# Replacements in a minibinder against 6,7-dimethyl-8-ribityllumazine synthase

The target is bacterial 6,7-dimethyl-8-ribityllumazine synthase.

Target sequence: MTSTDTTSSKQTVAFIQACWHRDIVDRCKESFQKEMSSRSDINVECFEVAGAFEIPLHAKLLAQTGKYAAIVGAGLVTNSGIYRHEYVAQAVVSGLMQVQLETTTPVFSVVLTPHNFHNSEEHISFFREHFVVKGAEAASACISTLASLAKLKA

Starting binder sequence: MTLKELIQEYKEKGYKIYSIYARRIKFEDGDIRYAAYIEFYEYDEEDGEYYSDDELVRFESEEDLLN

Computed backbone of the complex, before any changes:
């Protein structure tokens, strides 16, 4: 008997989102979940954190459990008053890259940091639609990357 | 005004575009509009540094956005 049990258990991906702008960011989560379910049998576990600064820490802790084949971080960072938002974006993206390299777990970022976000129908509607697209793109990248990494480990 | 014309205007202002996101916007009244979210660097002569900035720009039609 040749063992082909390389799929004996489903892979699981963690989706971590910041709690701000849920109406917008939830569209990314929903789109990601839909795309993952339609194109794979990978499980998605969702986590919510207080803000974008908390995403890298949660990603590191989740990666360190060994349970997750990949991690996605999502958020919409606007001027919050404590830090300039571009600084937050740089810190979050760098932190996620560091988690990926330290844990050898793929990490995908859907953390956007518009400088001139306004709480207007135009901006909200734009970013809702934008995050739907970004969620599907993140799922495609996740699926493709996991397949590529499986070849490397074979 | 087309996206290509807008990009040329940014270039003439000295802006350095680093991303463009084009999307269809659906308003609550059912109206549909086309927009691009543009991220760019702008030189601040007073500080002697580049600053990032962004702008959401509306287009009258999908054709204007794609051309």
């Amino acid at each position: 008997m040749t063992s082909t049990d390389t799929t004996s258990s489903k892979q699981t991906v963690a989706f971590i989102q910041a709690c701000w702008h849920r109406d917008i960011v939830d569209r990314c989560k929903e789109s990601f979940q839909k795309e993952m379910s339609s194109r794979s049998d990978i499980n998605v576990e969702c986590f919510e954190v207080a803000g974008a600064f908390e995403i890298p820490l949660h990603a590191k802790l989740l990666a360190q459990t060994g349970k997750y084949a990949a991690i996605v971080g999502a958020g919409l960072v606007t001027n919050s008053g404590i830090y300039r938002h571009e600084y937050v974006a740089q810190a979050v993206v760098s932190g996620l890259m560091q988690v990926q390299l330290e844990t050898t777990t793929p990490v995908f970022s859907v953390v956007l940091t518009p400088h001139n976000f306004h709480n207007s129908e135009e901006h909200i509607s734009f970013f809702r639609e934008h995050f739907v697209v970004k969620g599907a793109e993140a799922a495609s990248a996740c699926i493709s990357t996991l397949a590529s990494l499986a070849k490397l480990k074979a | 005004m087309t996206l290509k014309e807008l990009i040329q205007e940014y270039k003439e202002k000295g802006y350095k575009i680093y991303s463009i996101y084009a999307r269809r916007i659906k308003f609550e009244d059912g109206d549909i509009r086309y927009a691009a979210y543009i991220e760019f660097y702008e030189y601040d002569e007073e500080d002697g540094e580049y600053y990032s900035d962004d702008e959401l720009v509306r287009f009258e039609s999908e054709e204007d956005l794609l051309n």

All structures and outcomes here are computed predictions, not experimental measurements.

## Mutant 1: Phe27→Met

Phe27, on the binder's first strand, rests against the target's Glu121 and Glu122. Set against the starting design, the Phe27→Met mutant is predicted to be a stronger binder, and it becomes the running best.

Methionine keeps both contacts. Binder Arg33 gains a salt bridge to target Glu122 as binder Leu56 loses touch with that glutamate, and binder Asp54 adds a hydrogen bond to target His115. A flexible chain may suit this charged patch better than a rigid ring.

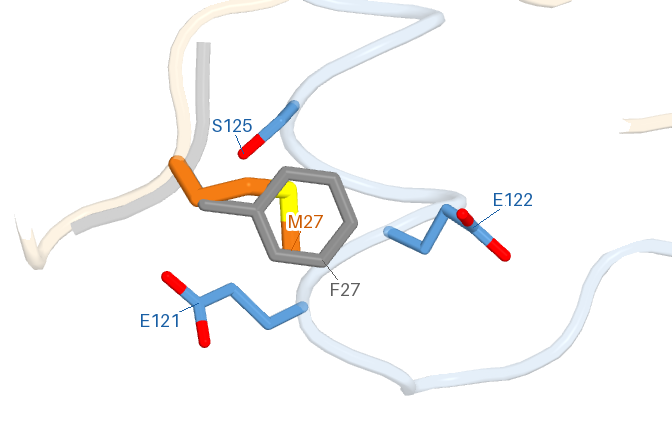
Phe27→Met, with the old side chain in gray, the new one in orange, and target Glu121, Glu122 and Ser125 in blue. These views use one predicted model apiece and draw its polar contacts as dashes; the text counts only contacts that most of the models share.

## Mutant 2: Ile25→Thr

Ile25, on the same strand, lies against Ser125 and Phe126 of a target helix. Introducing Ile25→Thr decreases the predicted affinity, so the running best stands.

Threonine reaches only Ser125. The hydrogen bond from binder Arg23 to target His130 disappears, as does the salt bridge from binder Arg58 to target Glu122. The smaller, polar side chain probably leaves Phe126 less well covered.

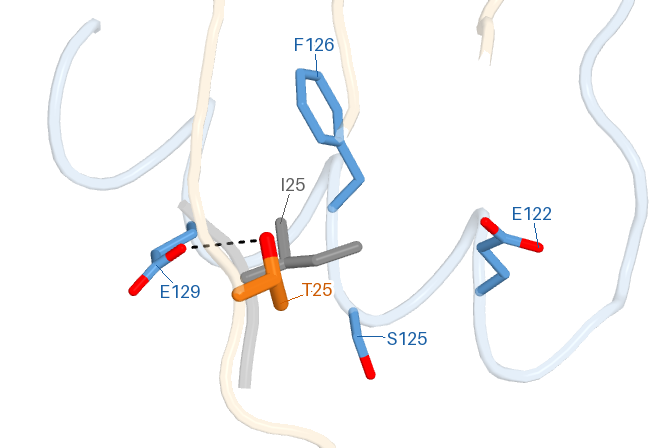
Ile25→Thr beside target Glu122, Ser125, Phe126 and Glu129.

## Mutant 3: Arg23→Leu

Arg23, on the binder's first strand, contacts target Phe126, His130 and Val133 and hydrogen-bonds to His130. The Arg23→Leu replacement sharply reduces predicted affinity and is dropped.

No reliable bound arrangement emerges, so there are no new contacts to read. Arginine offers a long aliphatic stem and a polar tip, and leucine plausibly falls short in both reach and hydrogen bonding.

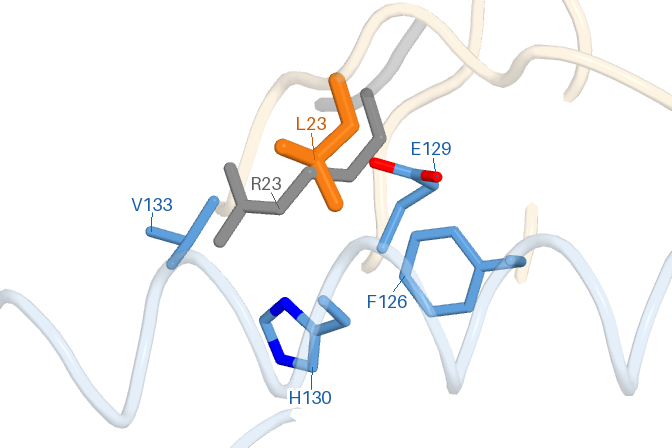
Arg23→Leu with target Phe126, Glu129, His130 and Val133.

## Mutant 4: Asp54→Ile

Asp54, on the binder's third strand, sits against Pro114 and His115 in a target loop. It hydrogen-bonds to the His115 side chain and the backbone of His115 and Asn116, while its own backbone also bonds to Asn116. For Asp54→Ile, the computed binding verdict is strongly unfavorable, and aspartate stays.

The mutant cannot be placed on the target with confidence. Isoleucine's side chain forms no hydrogen bonds, so the replacement likely removes a polar anchor.

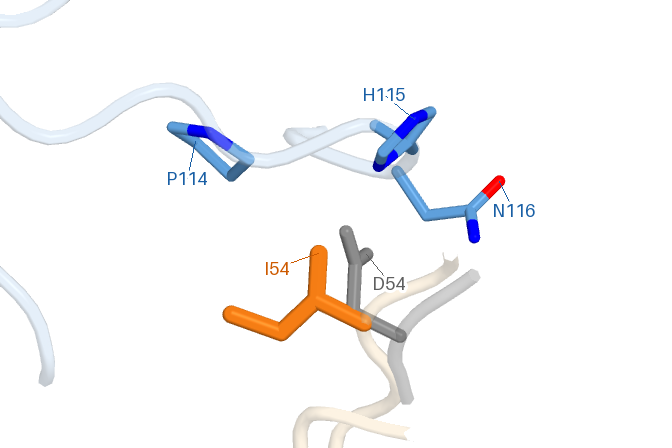
Asp54→Ile, laid onto the earlier design's pose, with target Pro114, His115 and Asn116.

## Mutant 5: Tyr37→Arg

Tyr37, on the binder's second strand, nestles against target Pro114, Phe126 and Phe127. Set against the running best, the Tyr37→Arg mutant is predicted to be a far weaker binder and is discarded.

Its position on the target is uncertain. A proline and two phenylalanines make a nonpolar surface that presumably welcomes an aromatic ring but offers little compensation for burying a charge.

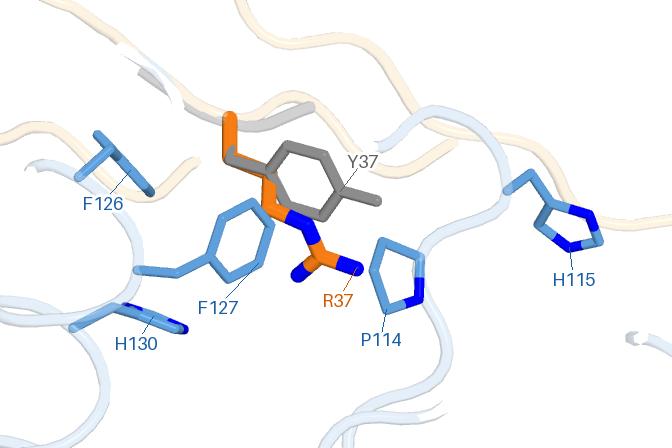
Tyr37→Arg among target Pro114, His115, Phe126, Phe127 and His130.

## Mutant 6: Ile25→Trp

Binder Ile25, touching target Ser125 and Phe126, now gives way to a large aromatic residue. Introducing Ile25→Trp leaves predicted affinity about unchanged, and the replacement is not kept.

Tryptophan retains both contacts, hydrogen-bonds to Ser125 and reaches target Glu129. However, binder Met27 trades target Glu122 for Ser125, and binder Glu28 loses both a backbone hydrogen bond and a like-charge approach to target Glu121. The gains and losses may cancel.

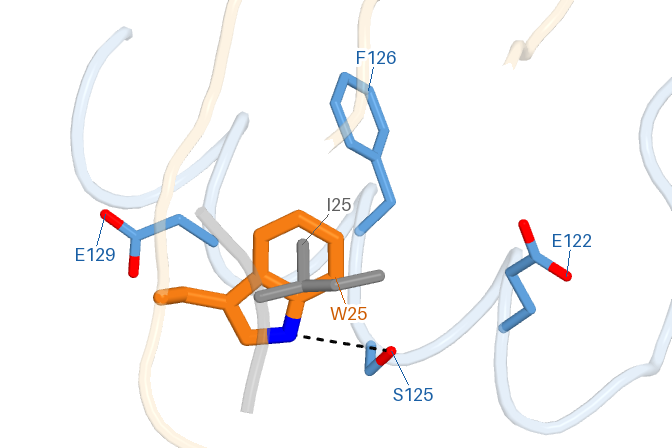
Ile25→Trp beside target Glu122, Ser125, Phe126 and Glu129.

## Mutant 7: Ala35→Val

Ala35, on the binder's second strand, touches target Phe126. The Ala35→Val replacement is roughly neutral for predicted affinity, so the running best is unchanged.

Valine meets target Glu122 instead. Binder Ile25 likewise swaps Phe126 for Glu122, while binder Arg23 and Tyr37 lose target Val133 and Pro114, respectively. The branched side chain seems to redistribute packing without improving it.

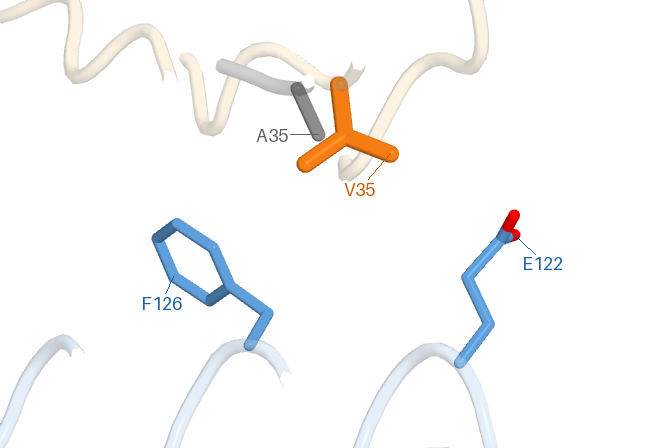
Ala35→Val with target Glu122 and Phe126.

## Mutant 8: Lys26→Pro

Lys26, on the binder's first strand, only grazes target Ser125. For Lys26→Pro, the computed binding verdict is favorable, and proline joins Met27 in the running best.

Pro26 makes a backbone hydrogen bond to Ser125 and leans on target Glu129. Binder Arg33 adds packing against target Glu122, though binder Asp54 loses its bond to the side chain of target His115. Proline restricts the backbone and may hold its carbonyl in a good position to accept the new bond.

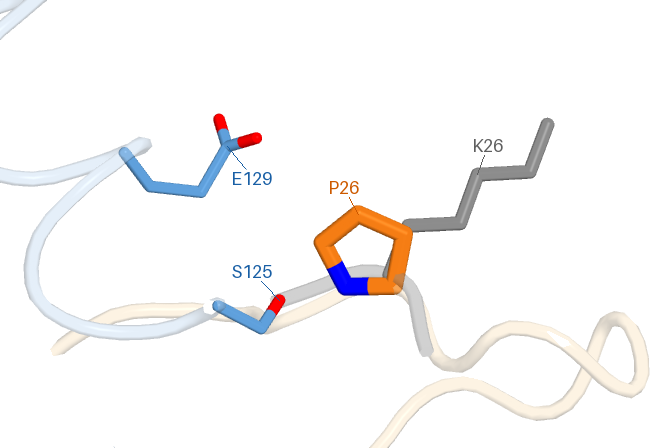
Lys26→Pro with target Ser125 and Glu129.

## Mutant 9: Arg23→Leu in the Pro26 background

With Pro26 in place, binder Arg23 still spans target Phe126, His130 and Val133 and hydrogen-bonds to His130. Set against the running best, the Arg23→Leu mutant is predicted to be a much weaker binder, and arginine stays.

This time the contacts can be read: leucine touches target Phe126, Glu129 and His130, without the hydrogen bond. Binder Tyr21 picks up target Val133 and bonds to target Glu137, while binder Tyr37 loses target Pro114. Nonpolar contact alone apparently cannot stand in for arginine.

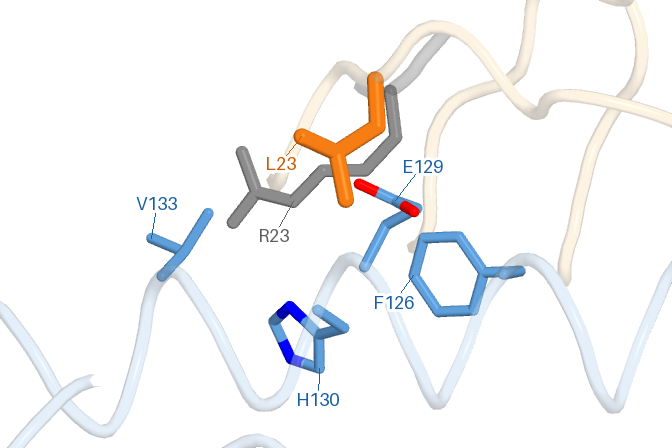
Arg23→Leu facing target Phe126, Glu129, His130 and Val133.

## Mutant 10: Arg23→Leu and Ile25→Thr

Together, binder Arg23 and Ile25 cover target Ser125, Phe126, His130 and Val133. Introducing Arg23→Leu with Ile25→Thr greatly decreases predicted affinity, and the pair is dropped.

The modelled complex is too uncertain to interpret. Each replacement is unfavorable alone, and together they probably loosen the first strand's hold on the target helix.

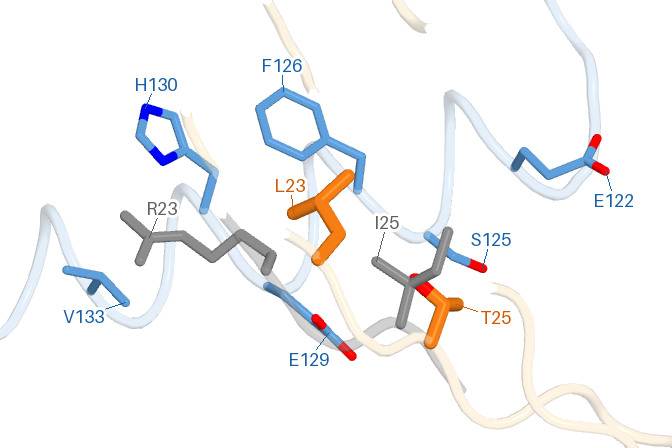
Arg23→Leu and Ile25→Thr with target Glu122, Ser125, Phe126, Glu129, His130 and Val133.

## Mutant 11: Ile25→Thr and Ala35→Phe

In the running best, Ile25 contacts target Ser125 and Phe126, while Ala35 only brushes Phe126. The combination of Ile25→Thr and Ala35→Phe enhances predicted affinity, and both replacements are carried forward.

Thr25 touches only Ser125, but Phe35 lies against target Glu122 and Phe126. Binder Met27 gains contact with Ser125 as binder Pro26 loses its hydrogen bond there. The new ring may cover Phe126 while threonine makes room, which would explain why Ile25→Thr fares poorly alone. Phe35 is not tested separately, so the gain belongs to the pair.

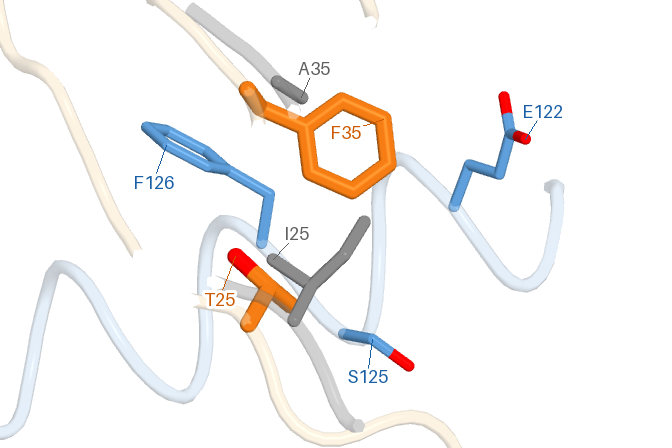
Ile25→Thr and Ala35→Phe with target Glu122, Ser125 and Phe126.

## Mutant 12: Arg23→Met and Tyr50→Trp

Binder Arg23 lies along target Phe126, His130 and Val133 and bonds to His130, whereas Tyr50, on the binder's third strand, has no consistent target contact. For Arg23→Met with Tyr50→Trp, the computed binding verdict is unfavorable, and neither is kept.

Methionine preserves arginine's packing partners and adds target Glu129, and binder Tyr21 gains target Val133 and Glu137. Trp50 finds no lasting partner. The missing His130 hydrogen bond is a plausible cause, consistent with the leucine mutants, although an effect of Trp50 cannot be excluded.

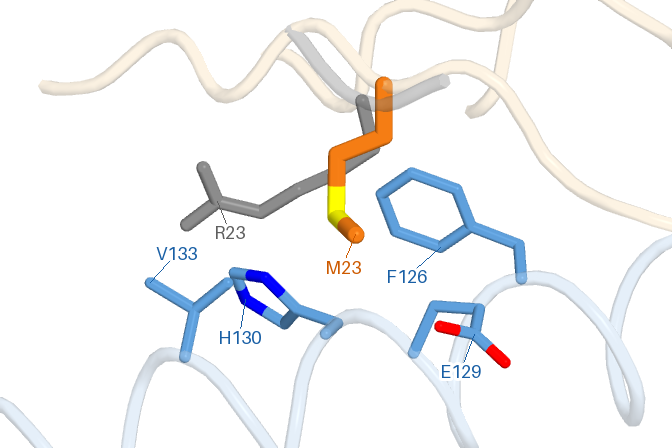
Arg23→Met with target Phe126, Glu129, His130 and Val133.

## Mutant 13: Arg24→Asn

Arg24, on the binder's first strand, makes only glancing contact with target Glu129. Set against the running best, the Arg24→Asn mutant is predicted to be a roughly equivalent binder and is not adopted.

Asparagine skims Glu129 just as lightly, suggesting that the positive charge here contributes little.

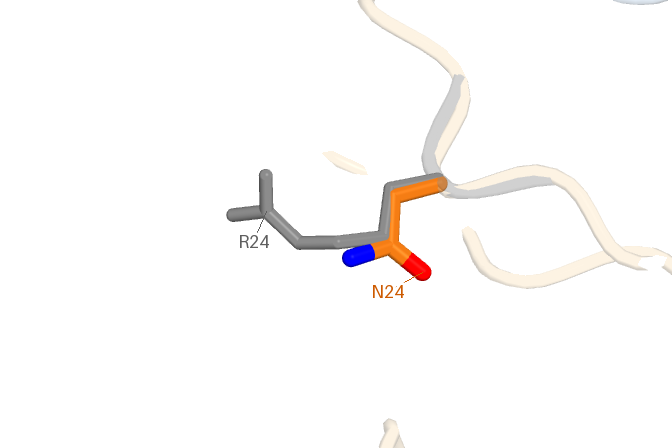
Arg24→Asn, with no target residue near enough to draw.

## Mutant 14: Ala22→Pro

Ala22, also on the binder's first strand, has no stable contact with the target. Introducing Ala22→Pro increases predicted affinity, and this mutant becomes the running best.

Proline makes no stable contact either, although binder Asp54 gains a hydrogen bond to target Asn116. Local contacts do not explain the result, but an indirect effect on backbone shape is possible.

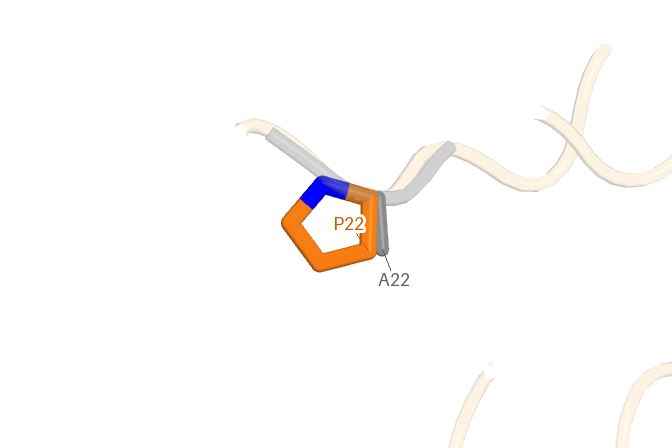
Ala22→Pro, with no target residue close enough to appear.

## Mutant 15: Ser61→Thr

Ser61 sits in a binder loop without a regular partner on the target. The Ser61→Thr replacement is about neutral for predicted affinity, and serine stays.

Threonine is similarly unengaged, so its extra methyl group probably has nothing on the target to press against.

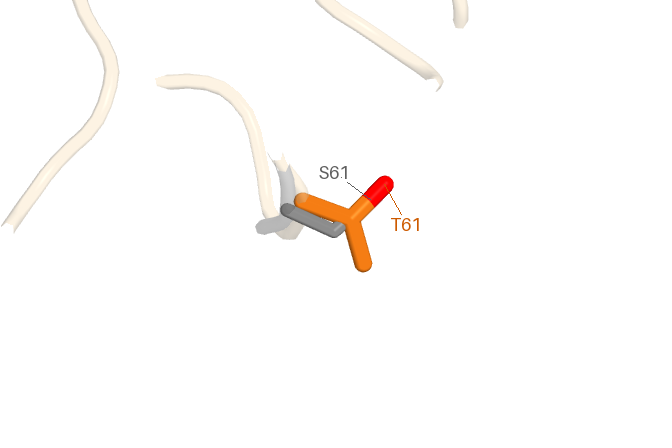
Ser61→Thr, with no target residue within drawing range.

## Mutant 16: Ile20→Thr

Ile20, on the binder's first strand, makes no sustained target contact. For Ile20→Thr, the computed binding verdict is essentially neutral, and isoleucine remains.

Threonine also stays out of the interface, which may be why the added polarity matters little.

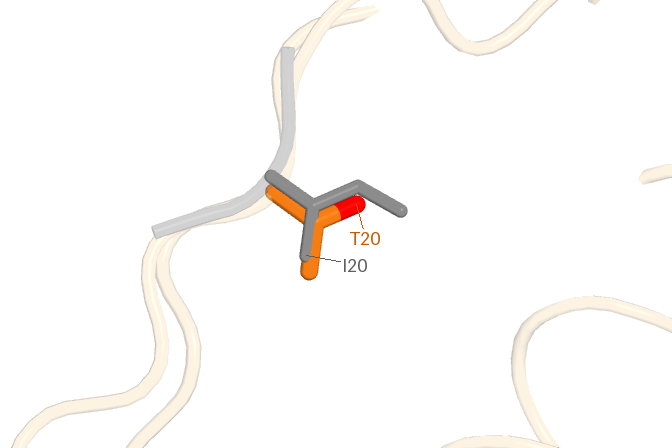
Ile20→Thr, with the target too distant to be drawn.

## Mutant 17: Glu55→Asp

Glu55, on the binder's third strand, does not consistently touch the target. Set against the running best, the Glu55→Asp mutant is predicted to bind about equally well and is not kept.

Aspartate brushes target Asn116, while binder Asp54 loses its recently gained bond to that residue. That particular bond therefore seems an incomplete explanation for the effect of Ala22→Pro.

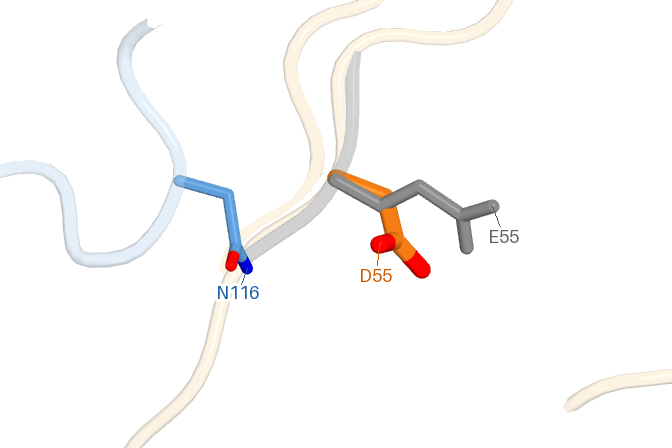
Glu55→Asp near target Asn116.

## Mutant 18: Tyr21→Phe

Tyr21, on the binder's first strand, rests on target His130. Introducing Tyr21→Phe leaves predicted affinity essentially unchanged, so tyrosine stays.

Phenylalanine keeps His130 and also touches target Lys134. The ring appears sufficient without its hydroxyl.

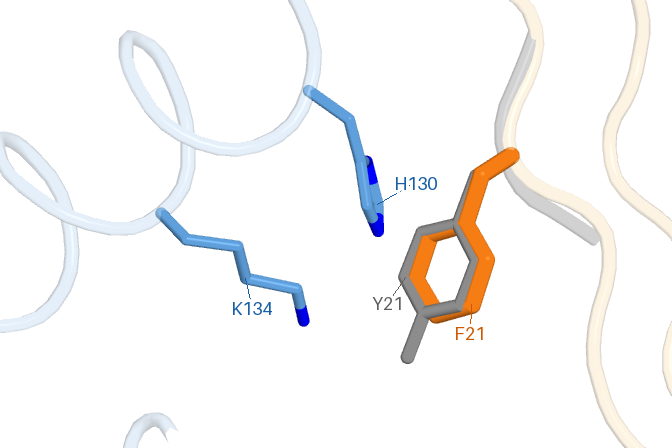
Tyr21→Phe with target His130 and Lys134.

## The overall best design

Mutant 14 is the overall best, carrying Ala22→Pro, Ile25→Thr, Lys26→Pro, Phe27→Met and Ala35→Phe. It is predicted to bind far better than the starting design, and its interface is modelled with confidence.

Final binder sequence: MTLKELIQEYKEKGYKIYSIYPRRTPMEDGDIRYFAYIEFYEYDEEDGEYYSDDELVRFESEEDLLN

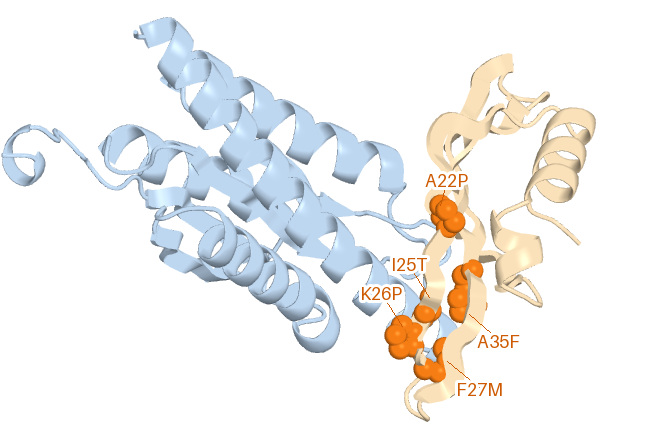
The whole final complex, with the target in pale blue, the binder in pale orange, and the side chains that differ from the start as orange spheres.

## What this target wants from a binder

The predictions favor nonpolar cover over target Phe126 and Phe127, flanked by polar anchors. Three original binder residues appear to carry the interface: aromatic Tyr37 on those phenylalanines, long Arg23 with its hydrogen bond to target His130, and Asp54 with its carboxylate against the target loop at His115 and Asn116.

Around them, the predictions favor phenylalanine at binder position 35 paired with a small threonine at 25, flexible methionine at 27 beside target Glu121 and Glu122, and prolines at 22 and 26. In the final model, binder Arg33 and Arg58 also form salt bridges with target Glu122. The single replacements tried at binder positions 20, 21, 24, 55 and 61 make little predicted difference.

On the binder, the predictions argue against arginine at 37, isoleucine at 54, leucine and possibly methionine at 23, and threonine at 25 while 35 is still alanine. Extra packing is not expected to make up for a lost polar anchor.